# Nanobody mutations against a bacterial aldolase

The site on bacterial 2-dehydro-3-deoxyphosphogluconate aldolase poses a problem of mixed chemistry. Its helices and loops set hydrophobic side chains among acidic and basic ones, so a binder has to cover nonpolar surface without stranding charges away from water. The binder here is a 126-residue nanobody (VHH). All structures and outcomes are computed, and none is measured.

Target sequence: MKSIDRVFPTGLCGVIRTDDADAAFQACLAAIEGGIGTIEVTTTVPSWYEIVRGLIGTTLGKIPIGVGTVWDPGAVGDAKEAGADFIVTPVLLPEVADACRKEDVLCVLGALTPTEIYHARLAGANLVKIFPVGPVGGPDYIKSLLGPMGGVPLWASGGVEIEQIPAYLRLGVKAVGLTGALFPAEALARRDMEAVRERAARAADAAAAARGD

Starting binder: EVQLVESGGGVVQPGGSLRLSCAASGFTISDFPMYWYRQAAGIERELIASILTRGRGLYVDSVKGRFTISRDNSENTMYLQMNSLRAEDTGLYYCARPKSPSGFRGVPTDEDLAYWGQGTLVTVSS

Co-folded model of the target and the binder:
């Protein structure tokens, strides 16, 4: 199992959700070229298994790839076989955490409230994905959580705009998840991969600025 | 028809340099991720470098820092600049393009899911 810092080397994760497998693969490569250091392929994408394998192969294993929207513990074994570095659930699912422990793969459990975060850690989550963070207050919500829960490794995702990346990272979250801000539906529909690459570059620049680079 | 022609191989001493070329025809080279593989005698062909559609190069650890993948879109040609060559770099070098338009099904190990060149031989000997 890779460490959190190895899985999220830049603190950014691109989360791809679309019904077009070829667009998904092309968009992930474009995001990587723009500077996104980690990709989550959701199980809602057709051929996600082959896409994960293809991404890992094409990038020579240098870019951490995970599988998200995992409801079923049986998918953990498939994801690991494809070479996935981490698993993400949409909600708190202890049976998926158990499967991650058995397969020795990094486990990210979805949660929103302090009680859910607490139980995600008891279930064995290596990282807790706070989702959807934007609708509940964005960086201010994370800041409030970190008061009593400052030792919990957090991932902020859902409604994150590129301009907010520095605020989240300066609070000490381990990862910021980007969905529509990185992969706009209209860009995917048009196969406008240059738009994806440009958004990835803006996100990477924002993350670098937060680190003082 | 898709064709790939490698050139630039030869005999060099350890520490030397070579530049390999992969001339492509039948497609636009920047529309696909492209790969360099090498095959030493008695060993499986291994993927050593890739170039993504916007030009980012990625490398296995054994060549990182010594090899540079690049391309010239006006010549429709991919290159592998090999510096600080070692005896273990000896082998037949192939360029490859995935058969699938997106490329997600043909990498890294499935020979029948890619278009290949004929290879160019690199010999590193003292």
């Amino acid at each position: 199992m890779k460490s959190i810092d190895r899985v999220f080397p830049t603190g950014l994760c691109g989360v791809i959700r679309t019904d077009d497998a070829d667009a998904a693969f092309q968009a992930c490569l474009a995001a990587i070229e723009g500077g996104i250091g980690t990709i989550e392929v959701t199980t809602t994408v057709p051929s996600w298994y082959e896409i994960v394998r293809g991404l890992i192969g094409t990038t020579l294993g240098k870019i951490p790839i995970g599988v998200g929207t995992v409801w079923d513990p049986g998918a953990v074994g498939d994801a690991k076989e494809a070479g996935a570095d981490f698993i993400v659930t949409p909600v708190l699912l202890p049976e998926v955490a158990d499967a991650c422990r058995k397969e020795d793969v990094l486990c990210v459990l979805g949660a929103l409230t302090p009680t859910e975060i607490y139980h995600a850690r008891l279930a064995g989550a290596n990282l807790v994905k706070i989702f959807p963070v934007g609708p509940v207050g964005g960086p201010d919500y994370i800041k409030s959580l970190l008061g009593p829960m400052g030792g919990v490794p957090l991932w902020a995702s859902g409604g994150v705009e590129i301009e907010q990346i520095p605020a989240y990272l300066r609070l000490g979250v381990k990862a910021v998840g980007l969905t529509g801000a990185l992969f706009p539906a209209e860009a995917l529909a048009r196969r406008d991969m240059e738009a994806v690459r440009e958004r990835a570059a803006r996100a990477a620049d924002a993350a670098a600025a937060a680190r003082g680079d | 028809e898709v064709q790939l022609v490698e050139s630039g191989g030869g005999v060099v001493q350890p520490g030397g340099s070579l530049r390999l070329s992969c001339a492509a025809s039948g497609f636009t080279i920047s529309d696909f991720p492209m790969y360099w593989y090498r095959q030493a005698a008695g060993i499986e062909r291994e993927l050593i470098a890739s170039i993504l559609t916007r030009g980012r190069g990625l490398y296995v650890d054994s060549v990182k820092g010594r090899f540079t993948i690049s391309r010239d879109n006006s010549e429709n040609t991919m290159y592998l600049q090999m510096n600080s060559l070692r005896a273990e770099d000896t082998g037949l070098y192939y360029c490859a393009r995935p058969k699938s338009p997106s490329g997600f099904r043909g990498v890294p190990t499935d020979e029948d899911l890619a278009y290949w060149g004929q290879g160019t031989l690199v010999t590193v000997s003292s």

Numbering runs sequentially along each chain, with no antibody scheme. At the start, the binder's CDR1 meets target T58, its CDR2 spans target E33 to K62, and its CDR3 reaches the patch around target F25. Each step mutates the current lead, the best design so far.

## Step 1: P33V and F104Y

In the presence of P33V and F104Y, predicted binding appears enhanced. In CDR1, valine rests against target T58 as proline does. In CDR3, tyrosine keeps the phenylalanine's contacts with target A21, D22, F25, E50 and I51, though not S47, while binder T53 loses its hydrogen bonds to target E33. These contacts do not explain the gain. Both mutations carry forward.

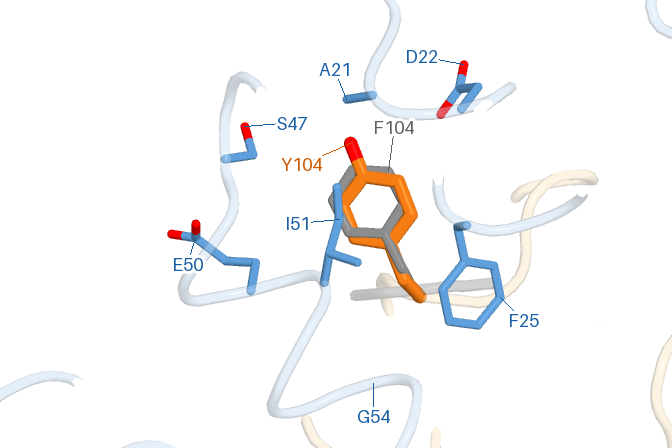
F104Y near target D22, F25, E50 and I51, with the old side chain gray, the new one orange and target residues blue. In every panel, a dashed line is a polar contact in that particular model; the text counts only contacts that most of the models share.

## Step 2: S50N and R54D

When you put S50N and R54D into CDR2, predicted affinity falls sharply. The variant has no reliable placement. In the current lead, binder S50 hydrogen-bonds to the backbone of target T58, and binder R54 forms a salt bridge with target E194. Aspartate may be repelled by target E33 and E194, and asparagine may fit the serine's niche poorly. Neither is kept.

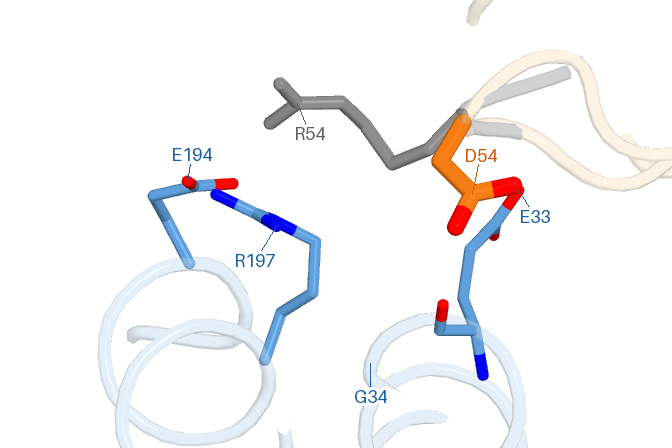
R54D laid onto the earlier pose, beside target E33, E194 and R197.

## Step 3: L58F

Should the binder carry L58F, its affinity is expected to rise substantially. Leucine at this CDR2 position touches target T59, whereas phenylalanine also reaches I32, L60, K62 and I63. Binder L52 additionally meets target L29. The broad ring probably fills a largely hydrophobic patch that leucine leaves partly uncovered. This variant becomes the current lead.

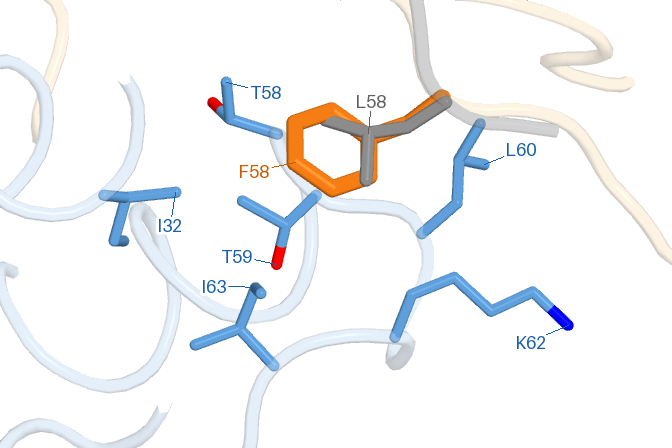
L58F among target I32, T59, L60, K62 and I63.

## Step 4: Y104R and P108A

For Y104R with P108A, computed binding is much lower. Tyrosine spreads over the target's F25 and I51 patch, but arginine only grazes D22. Also in CDR3, alanine trades proline's packing against target G57 for faint contact with R53 and G54. Binder R105 picks up target E50, while binder L52 and S102 lose packing. Loss of the ring is a plausible cause, though not isolated here. The current lead stands.

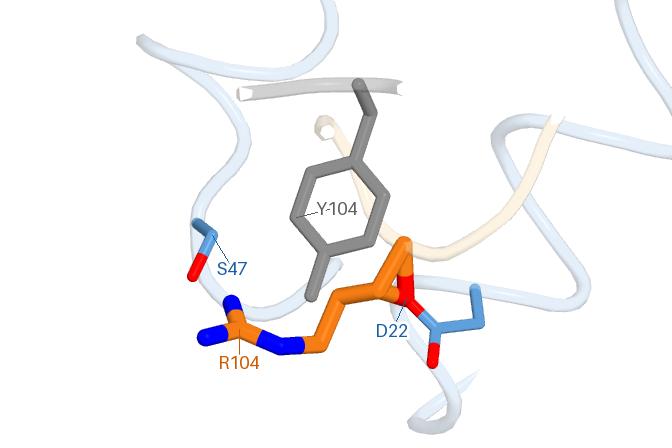
Y104R near target D22 and S47, with the old binder laid onto the new pose.

## Step 5: F58S and Y104H

The F58S, Y104H variant should bind far less tightly than the current lead, by prediction. No dependable complex emerges. Both rings give way to smaller, more polar groups, which likely weakens the hold on the target's I32 and F25 patches at once. Both mutations are dropped.

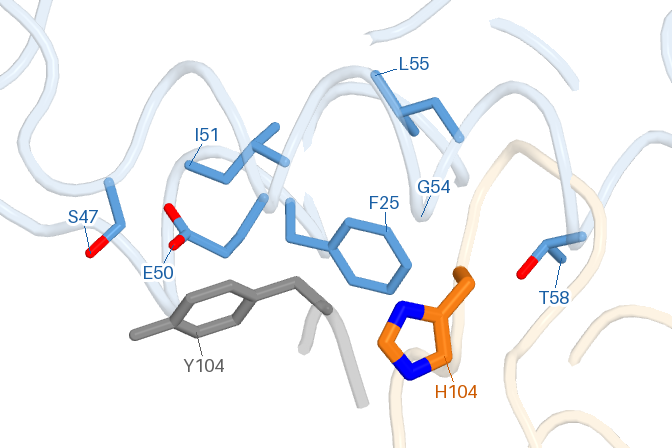
Y104H laid onto the earlier pose, near target F25, S47, E50 and I51.

## Step 6: L52K and R56Y

Relative to the current lead, L52K and R56Y make the modelled interaction much weaker. In the lead's CDR2, L52 lies against target L29 and E33, while R56 hydrogen-bonds to the backbone of target I32 and, through its own backbone, to E33. The variant docks differently, with lysine at target E81 and tyrosine at target R53. The original pair seems to help fix the orientation, and it stays.

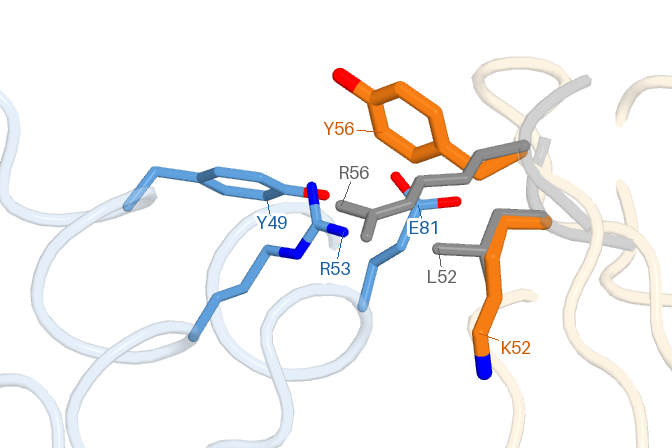
L52K and R56Y with target Y49, R53 and E81, the old binder laid onto the new pose.

## Step 7: P108S

In the presence of P108S, predicted binding appears essentially unaffected. Proline's contact with target G57 gives way to serine's with target R53, suggesting that this CDR3 position does not need a rigid ring. The current lead keeps proline.

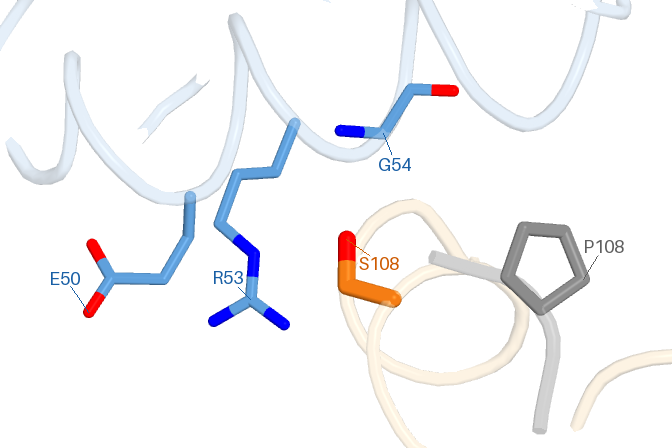
P108S near target E50, R53 and G54, with the old binder laid onto the new pose.

## Step 8: S50Q and F58Y

When you put S50Q and F58Y into the binder, computed affinity falls steeply. The docking is too uncertain to read. Glutamine may be too long to copy serine's bond to the target T58 backbone, and tyrosine would bring a hydroxyl toward nonpolar target I32 and I63. Neither carries forward.

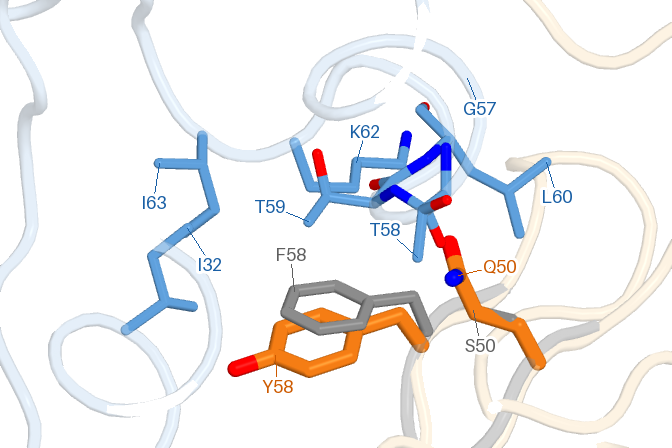
S50Q and F58Y laid onto the earlier pose, near target I32, T58, L60 and I63.

## Step 9: L52F and G55A

Should the binder carry L52F and G55A, its affinity is predicted to fall markedly. It finds no convincing pose. Phenylalanine could crowd the space leucine occupies beside target L29 and E33, or alanine could disturb the backbone hydrogen bond from binder G55 to target E33. The pair cannot be separated, and the current lead is unchanged.

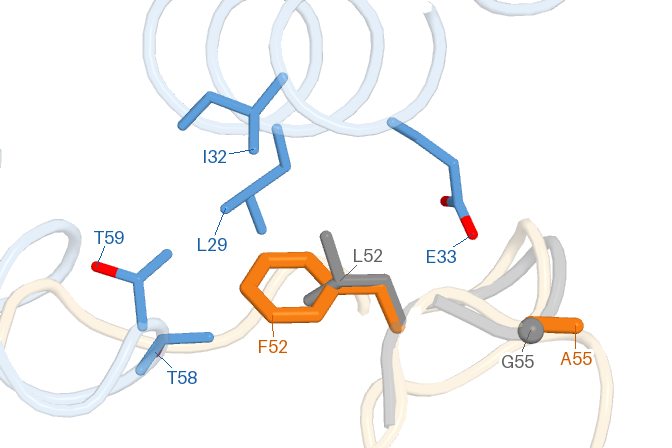
L52F and G55A laid onto the earlier pose, beside target L29, I32 and E33.

## Step 10: Y59F and V107S

For Y59F with V107S, modelled binding is about steady. Either ring at CDR2 position 59 only brushes target L60 and K62. In CDR3, valine skims target R53 and serine makes no lasting contact. Both positions look peripheral, and neither mutation is adopted.

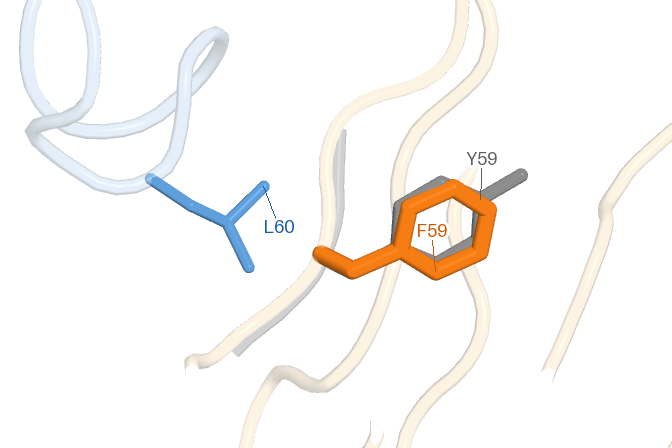
Y59F beside target L60.

## Step 11: S50P and F58Y

The S50P, F58Y variant is expected to bind much less tightly than the current lead. Proline leans on target L60 but has no hydroxyl to bond with the T58 backbone. Tyrosine holds target T59, L60 and K62 yet loses I32 and I63, consistent with a polar tip suiting those isoleucines poorly. Either loss could matter, and both mutations are set aside.

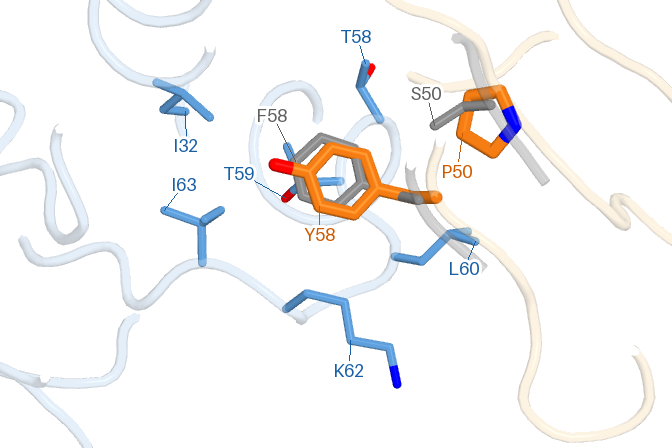
S50P and F58Y with target I32, T58, T59, L60, K62 and I63.

## Step 12: Y104G

Relative to the current lead, Y104G makes the predicted interaction weaker. Tyrosine covers target A21, D22, F25, S47, E50 and I51, whereas glycine scarcely reaches F25. Binder F58, S102 and P108 also shed contacts. Binder R105 gains a salt bridge with target D22 and packing against I51, which may cushion the loss. This single mutation supports a role for the ring, and tyrosine stays.

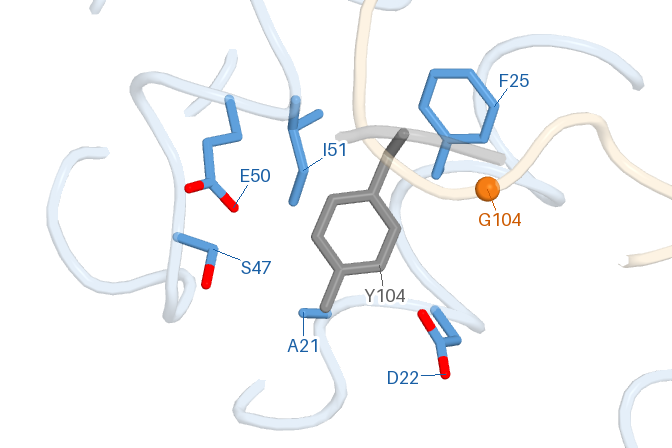
Y104G with target A21, D22, F25, S47, E50 and I51.

## Step 13: Y35D

In the presence of Y35D, computed binding appears greatly diminished. The lead's CDR1 tyrosine hydrogen-bonds to target T58, while the variant cannot be placed with confidence. Aspartate is probably too short to make that bond, and its charge would be costly to bury. The mutation is dropped.

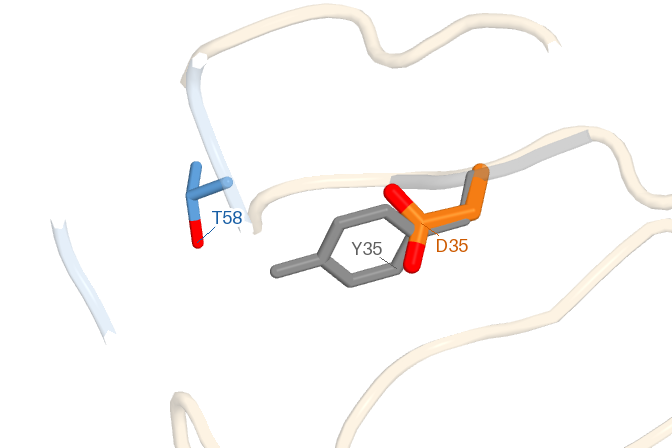
Y35D laid onto the earlier pose, near target T58.

## Step 14: G55W and G103F

When you put G55W and G103F into the binder, predicted affinity rises. In CDR2, tryptophan preserves glycine's backbone hydrogen bond to target E33 and adds packing against that residue. Binder T53 gains a hydrogen bond to target R197. In CDR3, phenylalanine, like glycine, only grazes target F25. The contacts point toward tryptophan, but neither mutation is tested alone. Both enter the current lead.

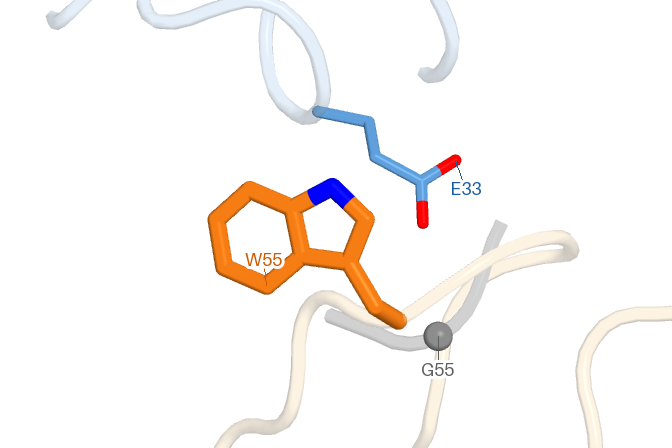
G55W beside target E33.

## Step 15: Y35F and F58E

Should the binder carry Y35F and F58E, its modelled affinity will fall sharply. No trustworthy pose results. Y35F removes the hydroxyl that bonds to target T58, and F58E puts a charge where the ring meets target I32, L60 and I63. Either could be damaging, and neither is retained.

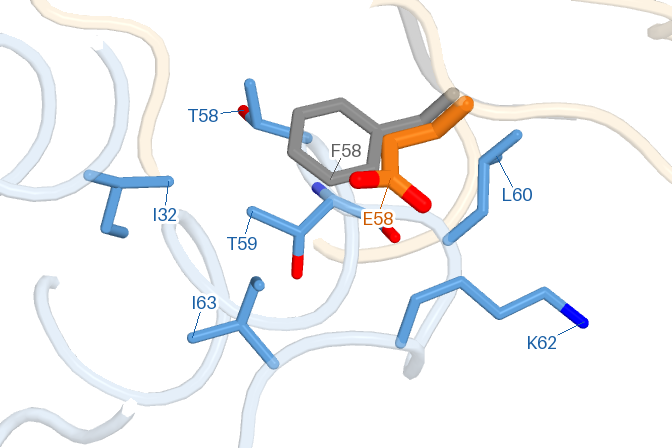
F58E with target I32, T59, L60, K62 and I63.

## Step 16: R54Y and F58L

For R54Y with F58L, predicted binding is far lower. Tyrosine keeps the backbone bond to target E33 and lies against E33, E194 and R197, but cannot form arginine's salt bridge. Leucine retreats to target T59 alone, reversing step 3, which likely explains at least part of the drop. Binder T53 loses its bond to target R197 and binder W55 its packing, and new contacts from binder Y35, P108 and T109 do not compensate. The current lead stands.

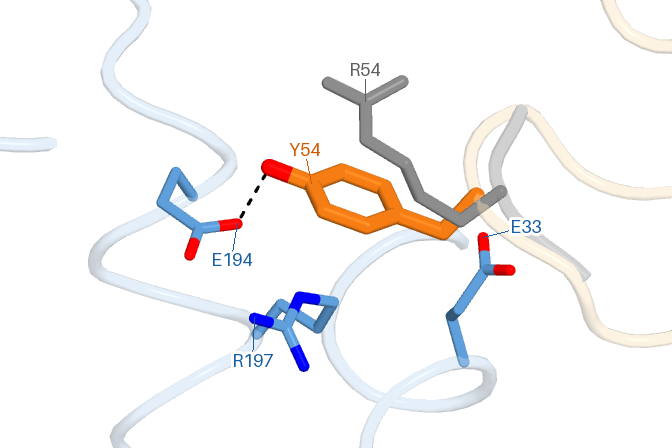
R54Y beside target E33, E194 and R197.

## Step 17: Y35V and L52F

The Y35V, L52F variant is predicted to bind far less tightly than the current lead. Its position on the target is unresolved. Valine cannot supply tyrosine's hydrogen bond to target T58, and phenylalanine may again be too bulky beside target L29. Both are discarded.

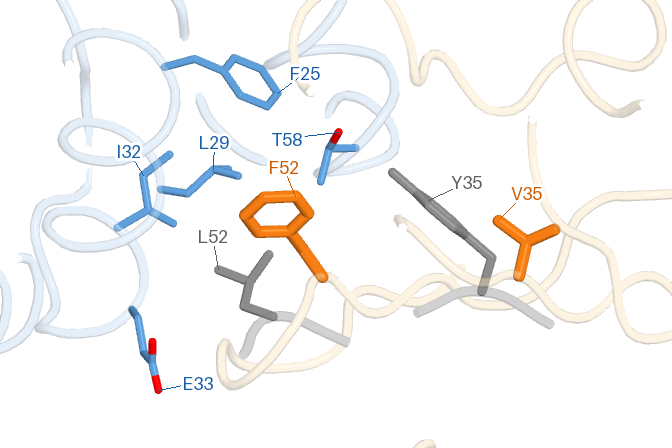
Y35V and L52F laid onto the earlier pose, near target F25, L29, E33 and T58.

## The final design

The best design is the step 14 variant, carrying P33V, G55W, L58F, G103F and F104Y. It ranks far above the start in predicted binding, and its interface is modelled with confidence.

Final binder: EVQLVESGGGVVQPGGSLRLSCAASGFTISDFVMYWYRQAAGIERELIASILTRWRGFYVDSVKGRFTISRDNSENTMYLQMNSLRAEDTGLYYCARPKSPSFYRGVPTDEDLAYWGQGTLVTVSS

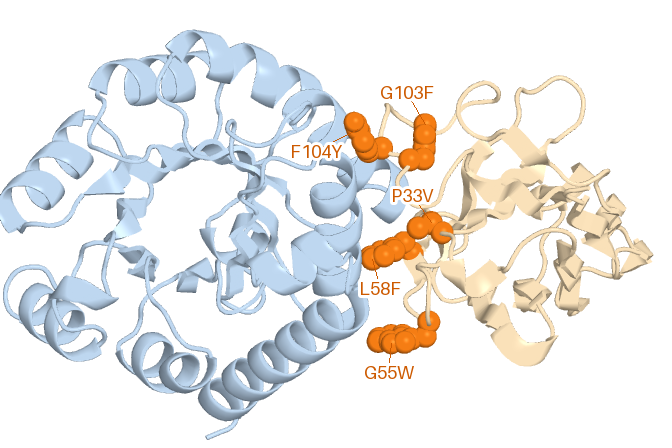
The whole final complex, with the target pale blue, the binder pale orange and side chains that differ from the start as orange spheres.

## What this target wants from a binder

The predictions favor aromatic rings on the target's hydrophobic patches. The clearest case is phenylalanine at binder position 58, against target I32, L60 and I63, followed by tyrosine at binder 104, over target F25 and I51. Between them, they favor hydroxyls that reach target T58, from binder Y35 and S50.

Around target E33, the favored CDR2 has leucine at 52, arginine at 54 to pair with target E194, tryptophan at 55 and arginine at 56. These preferences, like that for S50, rest on paired mutations and are less certain. Binder positions 59, 107 and 108 appear to tolerate modest change.

The predictions argue against leucine at binder 58, glycine at 104 and aspartate at 35. With the same caution about pairs, they also disfavor polar groups at 58, an acid at 54, charge or extra bulk at 52, and replacing the small serine at 50.